The target was a CpXC domain-containing protein from Clostridia.

Target sequence: MGLWGKDIARTKYVGQVYVDQLSSVKKEKETLQRIAVRCENCGNNDYYSIYETSRLFRVLNISLVQCDTVYYFSCPECNFGFKLELEEFKVLEQIALINSKYLEGHISKSEFESSLRSM

Starting minibinder sequence: QKLSISERFLIVVIRALLLKRKGKHRKAVERVLKFLRLYRQGREDAIDEMLAEDEDDDAETQAELARFFAENPGAGRPLSPEDIDEDIAELEAQ

The two are predicted to dock like this:
């Protein structure tokens, strides 16, 4: 038995991306080529949710490092989704961050639109 | 080749656990807390000085580190700033 405590599972909501934003980031087309513009299960074409799941190793009642991190892109209407590759997640995370900043009032509409265009 | 920030954190924590085994609980917590504060401040050079301060032969530390990665080959994603802040708050409460 080593020094390590037990790991715990964690699911973290990363944010959301809107379907019309996926078509506007054309320079990332190859990276996002697997990402459907409609939910294949229910036809939802509004937005998708992004989640991060991982195991956290904990000792001293603190978290140390993430293991087995997996990113999911899922339809909020029917929970149909799939595992993201890291490069897909990096692009989608940037969009989700811009969305969150705008929705929380941290950037203006002009800044929001400019940020999405520069992607 | 330079150690990742996650590897440096694991080394600090393993050393802290070994200190706890020797009954040096306060020192163990203080070392981990020092690391987390330096990392949040972006003081990687001070982190490297901190790691170098332990002149003890770290053979046991290296053995535990190797065991960790053998058992967890996908490990190594750094904690988010929010996770680090939670860890700092937890240690300050101890």
């Amino acid at each position: 038995m080593g020094l390590w405590g037990k790991d715990i599972a964690r699911t973290k909501y990363v944010g959301q991306v809107y379907v019309d934003q996926l078509s506007s980031v054309k320079k990332e087309k190859e990276t996002l080529q697997r990402i459907a513009v409609r939910c294949e299960n229910c036809g939802n074409n509004d937005y998708y949710s992004i989640y991060e799941t991982s195991r956290l190793f904990r000792v001293l009642n603190i978290s140390l490092v993430q293991c087995d991190t997996v990113y999911y892109f899922s339809c909020p209407e029917c929970n149909f989704g799939f595992k993201l590759e890291l490069e897909e997640f990096k692009v989608l995370e940037q969009i989700a961050l811009i969305n969150s900043k705008y929705l929380e009032g941290h950037i203006s509409k002009s800044e929001f639109e400019s940020s999405l265009r520069s992607m | 080749q330079k150690l990742s920030i996650s590897e440096r954190f694991l080394i600090v924590v393993i050393r802290a656990l070994l200190l706890k085994r020797k009954g040096k609980h306060r020192k163990a917590v203080e070392r981990v807390l020092k690391f987390l504060r330096l990392y949040r401040q972006g003081r990687e050079d001070a982190i490297d000085e901190m790691l170098a301060e332990d002149e003890d032969d770290d053979a046991e530390t290296q053995a535990e580190l190797a065991r960790f990665f053998a058992e967890n080959p996908g490990a190594g994603r750094p904690l988010s700033p929010e996770d680090i802040d939670e860890d700092i708050a937890e240690l300050e409460a101890q």

All structures and binding changes described here were predicted by computation, and none was checked by measurement.

The first candidate carried Q94N, which was predicted to be neutral for binding. Gln94, at the binder's C-terminus, had made a hydrogen bond to the backbone of the target's Leu60. Asparagine offers the same amide on a shorter side chain, and it found no lasting contact. Elsewhere, binder Val13 shifted from target Leu64 to Val65. The terminal hydrogen bond apparently contributed little, and the starting sequence remained the best design so far.

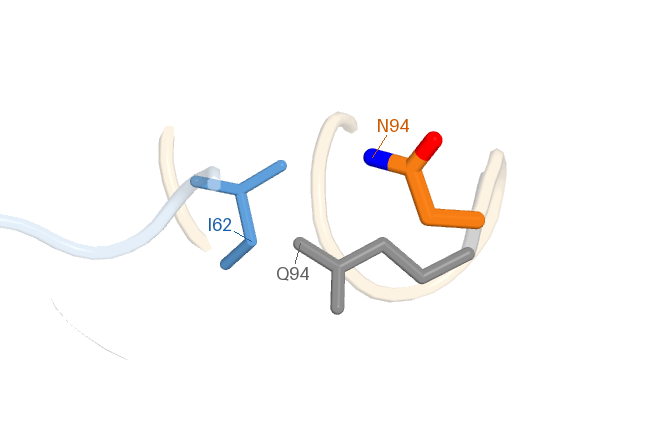
Q94N near target Ile62, with the old binder laid onto the new pose, the old side chain in gray, the new one in orange and target residues in blue. The close-ups each come from a single predicted structure, whose polar contacts are dashed; some don't hold up in repeat predictions, and the text doesn't count them.

Once E64D was in the sequence, predicted affinity was lower. Glu64, in the binder's fourth helix, had rested against the target's Leu3. With aspartate there, the complex could not be modelled reliably, so no new contacts could be read. Both residues are acidic, which suggests that length mattered: glutamate's extra methylene can lie against a leucine while holding the charge farther away. The edit was dropped.

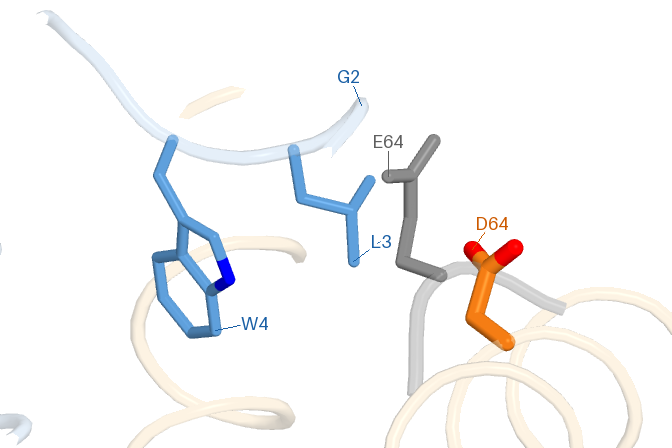
E64D, shown with target Gly2, Leu3 and Trp4.

The candidate combining L18R, N72A and D87W looked like a step backward in the prediction. On the binder, Leu18 in the first helix had grazed target Leu3, and Asn72 in a loop had touched target Cys67. Asp87 in the fifth helix had lain against target Ile62 and Ser63, hydrogen bonding to the latter's backbone. The variant had no dependable placement on the target. A charge beside Leu3, a trimmed loop residue or a bulky indole could each have been responsible, and none was kept.

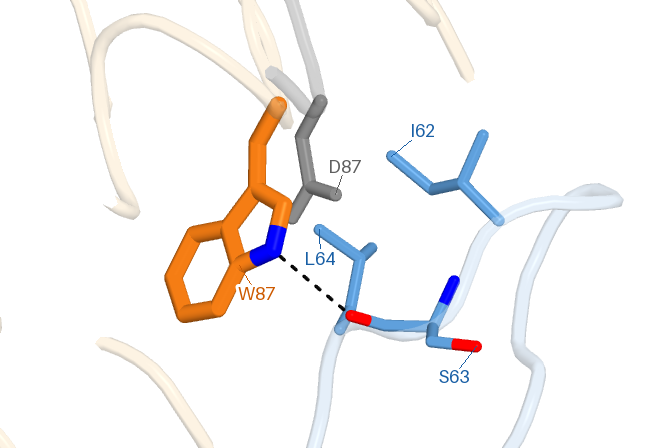
D87W, shown with target Ile62, Ser63 and Leu64.

In simulations of the complex, the candidate with V32I and L79E was predicted to bind more favorably than the best design so far. Val32, in the binder's second helix, had only brushed target Leu60 and Ile62. Isoleucine, one carbon larger, settled against target Leu60 and Leu64, plausibly filling out a hydrophobic contact. In the binder's loop, Leu79 had covered target Ser63, Leu64 and Val65, whereas Glu79 merely skimmed Gln66.

Other binder residues adjusted as well: Asp83 gained a salt bridge to target Lys12, Glu64 gained a hydrogen bond to target Trp4, and Val13 moved from target Leu64 to Val65. The benefit could not be assigned to either edit alone, and both were carried forward.

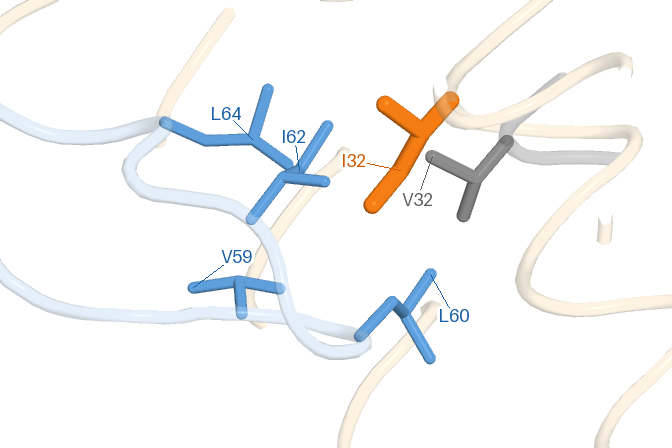
V32I, shown with target Val59, Leu60, Ile62 and Leu64.

The next candidate carried L17Q and T61S, and its predicted affinity seemed lower than that of the best design so far. Leu17, in the binder's first helix, had nestled among target Leu3, Trp4 and Val59, while Thr61 in the fourth helix had no regular partner on the target. The model could not place this variant with confidence. A polar amide in that greasy cluster was the likelier cause, although the edits were not separated. Both were discarded.

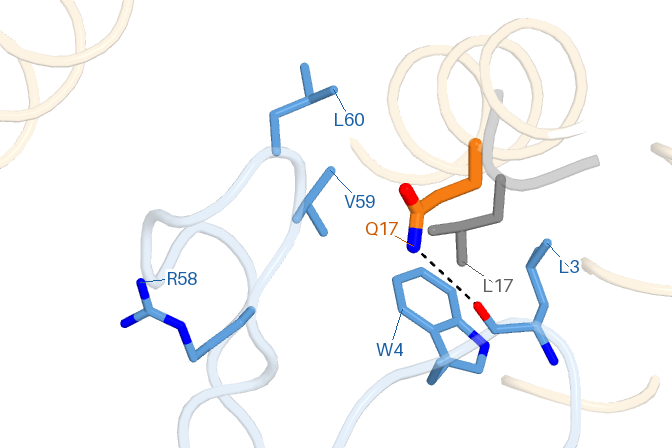
L17Q, shown with target Leu3, Trp4, Arg58, Val59 and Leu60.

Relative to the best design so far, K20H, R67E and R77L together made the modelled interaction much stronger. In the binder's first helix, Lys20 had only just reached target Leu60, and His20 now lay against it, as a flat ring can against an aliphatic side chain. Position 67 in the fourth helix stayed clear of the target with either residue, and loop position 77 grazed target Gln66 before and after.

Nearby, binder Glu79 settled onto target Gln66 and Thr69 and formed a backbone hydrogen bond with Gln66. Binder Glu64 lost its hydrogen bond to target Trp4, and binder Leu91 left target Leu60. Better packing at position 20 and a better seated loop may both have helped, as might the removal of positive charge. All three edits were kept.

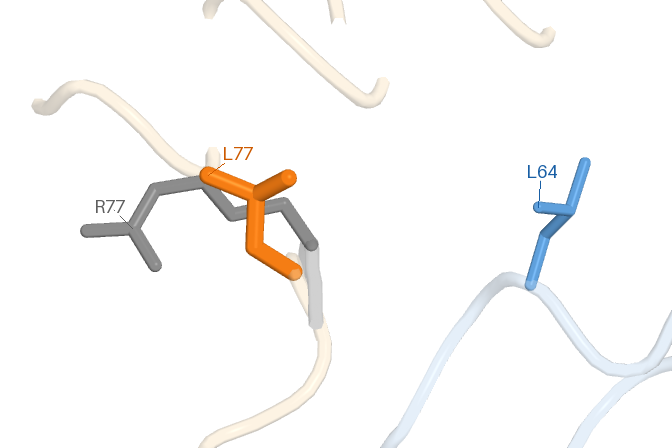
R77L, shown with target Leu64.

For binding to the target, the combination of F68L, L77K and E79I was predicted to be strongly detrimental. Phe68, in the binder's fourth helix, had sat among target Trp4, Phe57 and Val65, a patch well suited to an aromatic ring. Binder Leu77 had made light contact with target Gln66, and Glu79 had held Gln66 and Thr69. No trustworthy complex emerged. Leucine may have filled the aromatic site poorly, but the loop edits could also have done the damage, and the candidate was set aside.

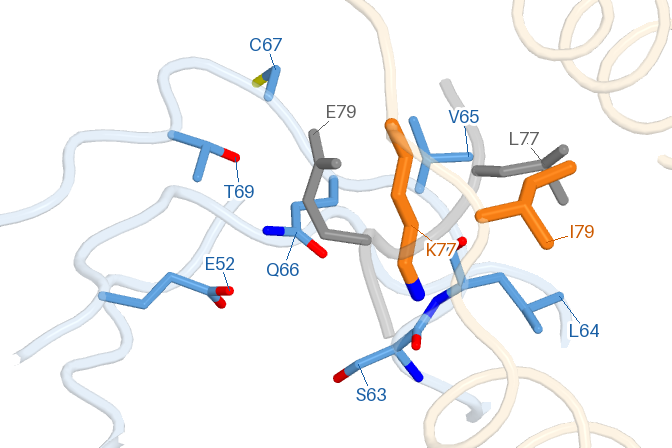
E79I and L77K, with the variant laid onto the earlier design's pose, shown with target Glu52, Ser63, Leu64, Val65, Gln66, Cys67 and Thr69.

With L17N, R21K and E79R in the sequence, computed affinity was much lower. Binder Asn17 still touched target Leu3 and even hydrogen bonded to its backbone, but it gave up leucine's contacts with Trp4 and Val59. In the same helix, Arg21 had brushed target Gly2 and Leu3, and Lys21 made no persistent contact. Binder Arg79 lay against target Thr69 and Tyr71, losing the hold on Gln66. The new hydrogen bond evidently did not make up for the losses, and none of these edits was retained.

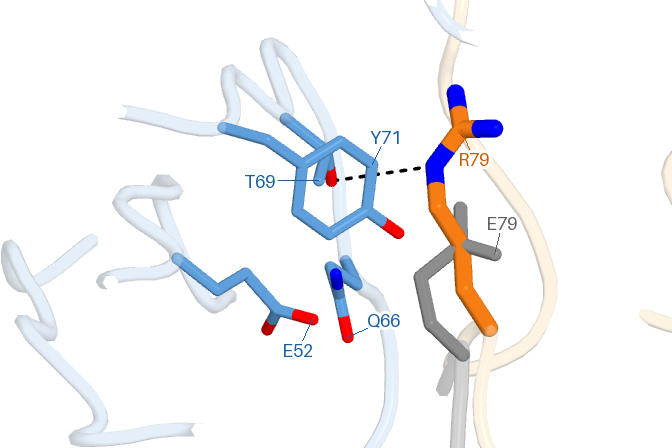
E79R, shown with target Glu52, Gln66, Thr69 and Tyr71.

The candidate with I14A, F68Y and G76T looked like a large step backward in the model. Ile14 in the binder's first helix and Phe68 in its fourth had both pressed against target Trp4, while Gly76 in the loop had made a backbone-to-backbone hydrogen bond with target Gln66. The variant's position on the target was uncertain. Alanine removes hydrophobic bulk, tyrosine brings a hydroxyl to a nonpolar patch, and threonine restricts a backbone that glycine leaves flexible. Any of these could have hurt, and all were dropped.

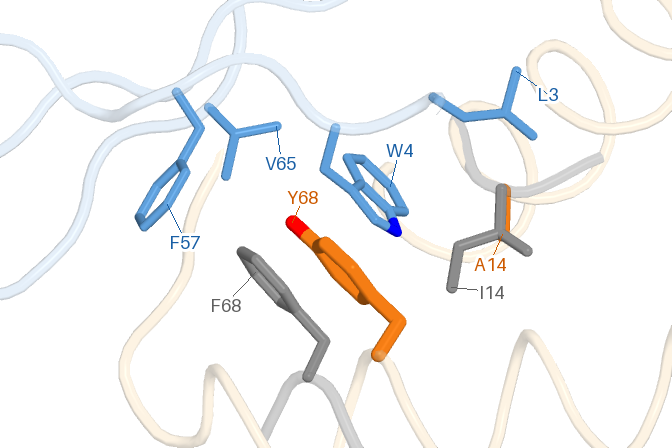
F68Y and I14A, shown with target Leu3, Trp4, Phe57 and Val65.

In simulations, the candidate carrying I32V, L77R and E79L was predicted to bind far less favorably than the best design so far. These edits restored three starting residues while leaving His20 and Glu67 in place. They replaced the binder side chains that had met target Leu60 and Leu64 (Ile32), Gln66 (Leu77), and Gln66 and Thr69 (Glu79), and no reliable arrangement was found. His20 and Glu67 thus appeared insufficient without at least one of the other earlier edits. The reversions were rejected.

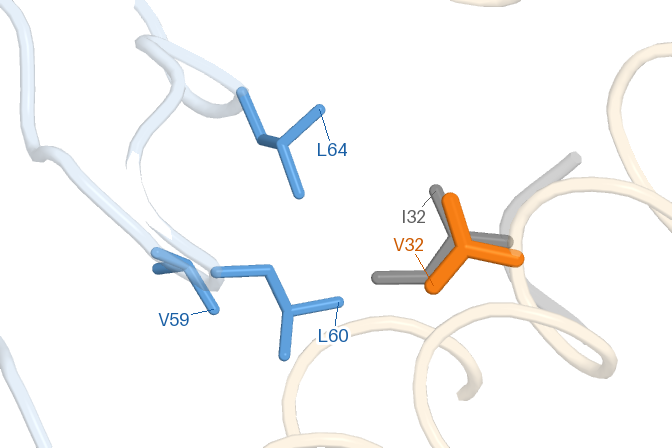
I32V, shown with target Val59, Leu60 and Leu64.

The D87A candidate seemed to have higher predicted affinity than the best design so far. By this stage Asp87, in the binder's fifth helix, lay against target Ile62 and Leu64 without its original hydrogen bond to Ser63. Ala87 touched the same residues only lightly. Burying a carboxylate against nonpolar side chains is costly, so removing it probably helped despite the reduced contact, and alanine also favors helices. The earlier tryptophan here had been far bulkier and had come with other edits. D87A was carried forward.

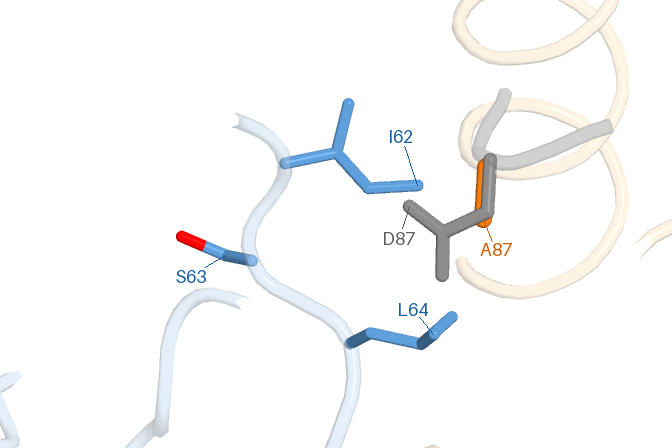
D87A, shown with target Ile62, Ser63 and Leu64.

Relative to the best design so far, E71D made the predicted interaction neither stronger nor weaker. Glu71, in the binder's fourth helix, had been at the edge of contact with target Arg55, and so was Asp71. The same shortening had been costly at position 64, but here there seemed to be little packing to lose. Glu71 stayed.

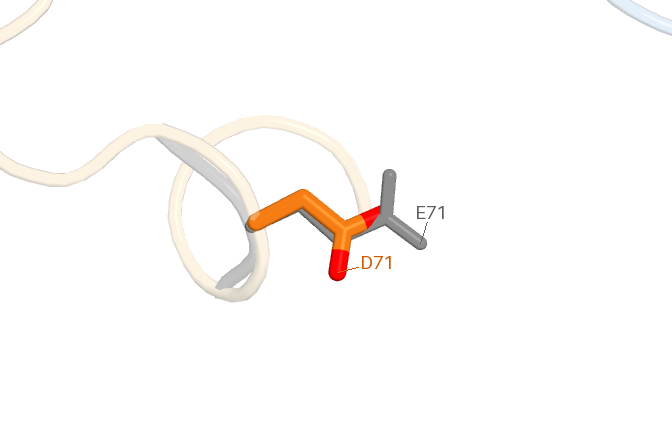
E71D, with no target residue close enough to be drawn.

For binding, the combination of A52D, G76N and D83E was computed to be highly detrimental. Position 52, in the binder's third helix, had no stable target contact either way. Binder Asn76 preserved the backbone hydrogen bond to target Gln66. In the fifth helix, Glu83 kept the salt bridges to target Arg10 and Lys12, and it no longer sat close to the like charge of target Glu52.

However, binder Glu79 lost its grip on target Gln66 and Thr69, while binder Phe68 and Asn72 picked up target Cys67. The loop may have been reseated less favorably, though the edited residues' own contacts did not explain the loss. The candidate was not kept.

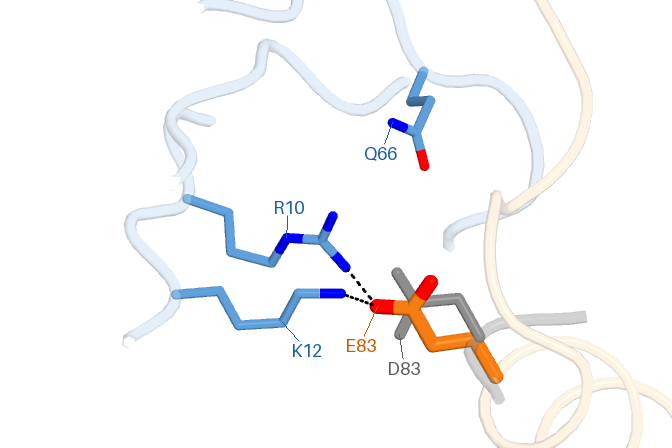
D83E, shown with target Arg10, Lys12 and Gln66.

Once E79K was in the sequence, predicted affinity was essentially unchanged. Like glutamate, lysine in the binder's loop lay along target Gln66 and Thr69 and kept the backbone hydrogen bond to Gln66. Since reversing the charge made so little difference, this position probably worked through its backbone and the aliphatic stem of its side chain. Glu79 was retained.

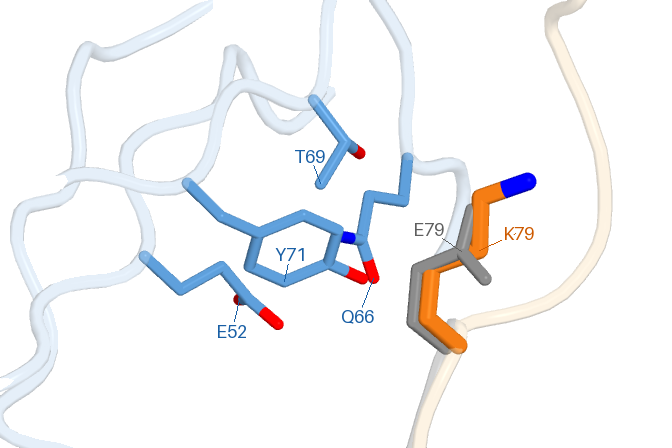
E79K, shown with target Glu52, Gln66, Thr69 and Tyr71.

The P78A candidate looked like a setback in the prediction. Pro78, in the binder's loop, had rested on target Leu64. Alanine, which has the backbone NH that proline lacks, hydrogen bonded to the backbone of Leu64 and also touched Gln66. Binder Leu36 and Leu77 gained contact with target Leu64, and binder Asn72 with target Cys67. Against that, binder Ile32 came away from target Leu60 and Leu64, and Glu79 lost its backbone bond to target Gln66. Proline's rigidity may have held the loop in a shape that suited the rest of the interface, and Pro78 stayed.

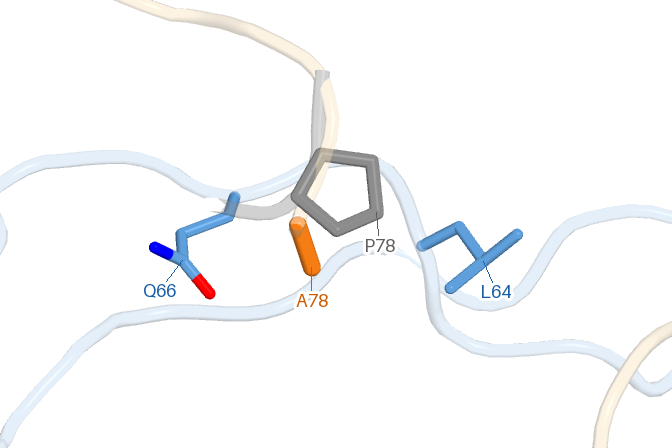
P78A, shown with target Leu64 and Gln66.

In simulations, the candidate with L17I, E79I and Q94E was predicted to bind much less favorably than the best design so far. Binder Ile17 kept the contacts with target Leu3, Trp4 and Val59, and binder Ile79 kept those with target Gln66 and Thr69, including the backbone bond. Glu94 lost the terminal hydrogen bond and only skimmed target Leu60 and Ile62, while binder Ile32 lost contact with Leu60. These modest changes did not account for so large a drop. Beta-branched side chains may have fitted less well, or the added charge may have been unwelcome near the target's nonpolar residues. The edits were discarded.

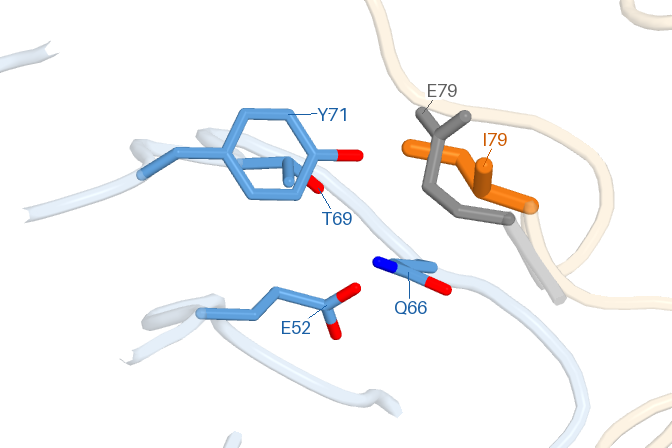
E79I, shown with target Glu52, Gln66, Thr69 and Tyr71.

The best design overall was the one reached with D87A, which carried K20H, V32I, R67E, R77L, L79E and D87A relative to the start. It was predicted to bind far better than the starting design, through a confidently modelled interface.

Final sequence: QKLSISERFLIVVIRALLLHRKGKHRKAVERILKFLRLYRQGREDAIDEMLAEDEDDDAETQAELAEFFAENPGAGLPESPEDIDEAIAELEAQ

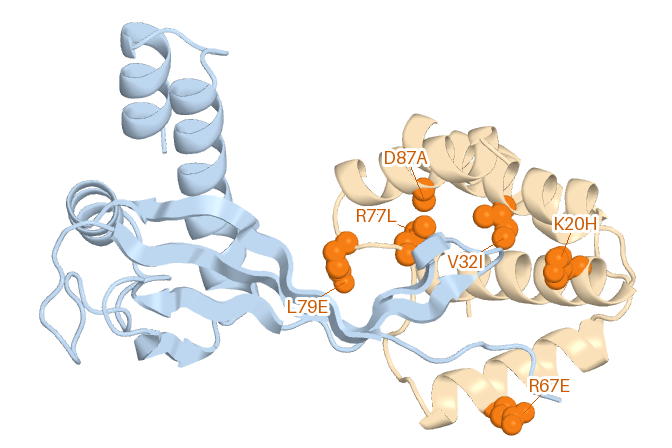
The whole final complex, with the target in pale blue, the binder in pale orange and the side chains that differ from the start as orange spheres.

Taken together, the predictions favored a binder that covered the target's exposed hydrophobic residues with well-fitted nonpolar side chains. Binder Leu10, Val13, Ile14, Leu17, Leu18 and Phe68 met the patch formed by target Leu3, Trp4, Phe57, Val59 and Val65, and glutamate was preferred to aspartate at binder position 64, beside Leu3. Target Leu60, Ile62 and Leu64 were covered by binder Phe9, His20, Ile32, Pro78, Glu90 and Leu91, with a small, uncharged residue favored at position 87.

On the polar side, the favored designs had a loop that hydrogen bonded to target Gln66 through the backbone at binder positions 76 and 79. They kept Gly76 and Pro78, accepted glutamate or lysine at 79, and paired binder Asp83 with target Arg10 and Lys12. Conservative edits at binder positions 71 and 94 made little difference.

The predictions argued against shortening Glu64 or replacing Pro78 with alanine. On weaker evidence, because the edits came in groups, they also disfavored replacing Leu17, Phe68 or Gly76, shrinking Ile14 or Ile32, and adding bulk at position 87. New hydrogen bonds did not rescue the candidates that had lost hydrophobic packing and loosened the loop's hold on target Gln66.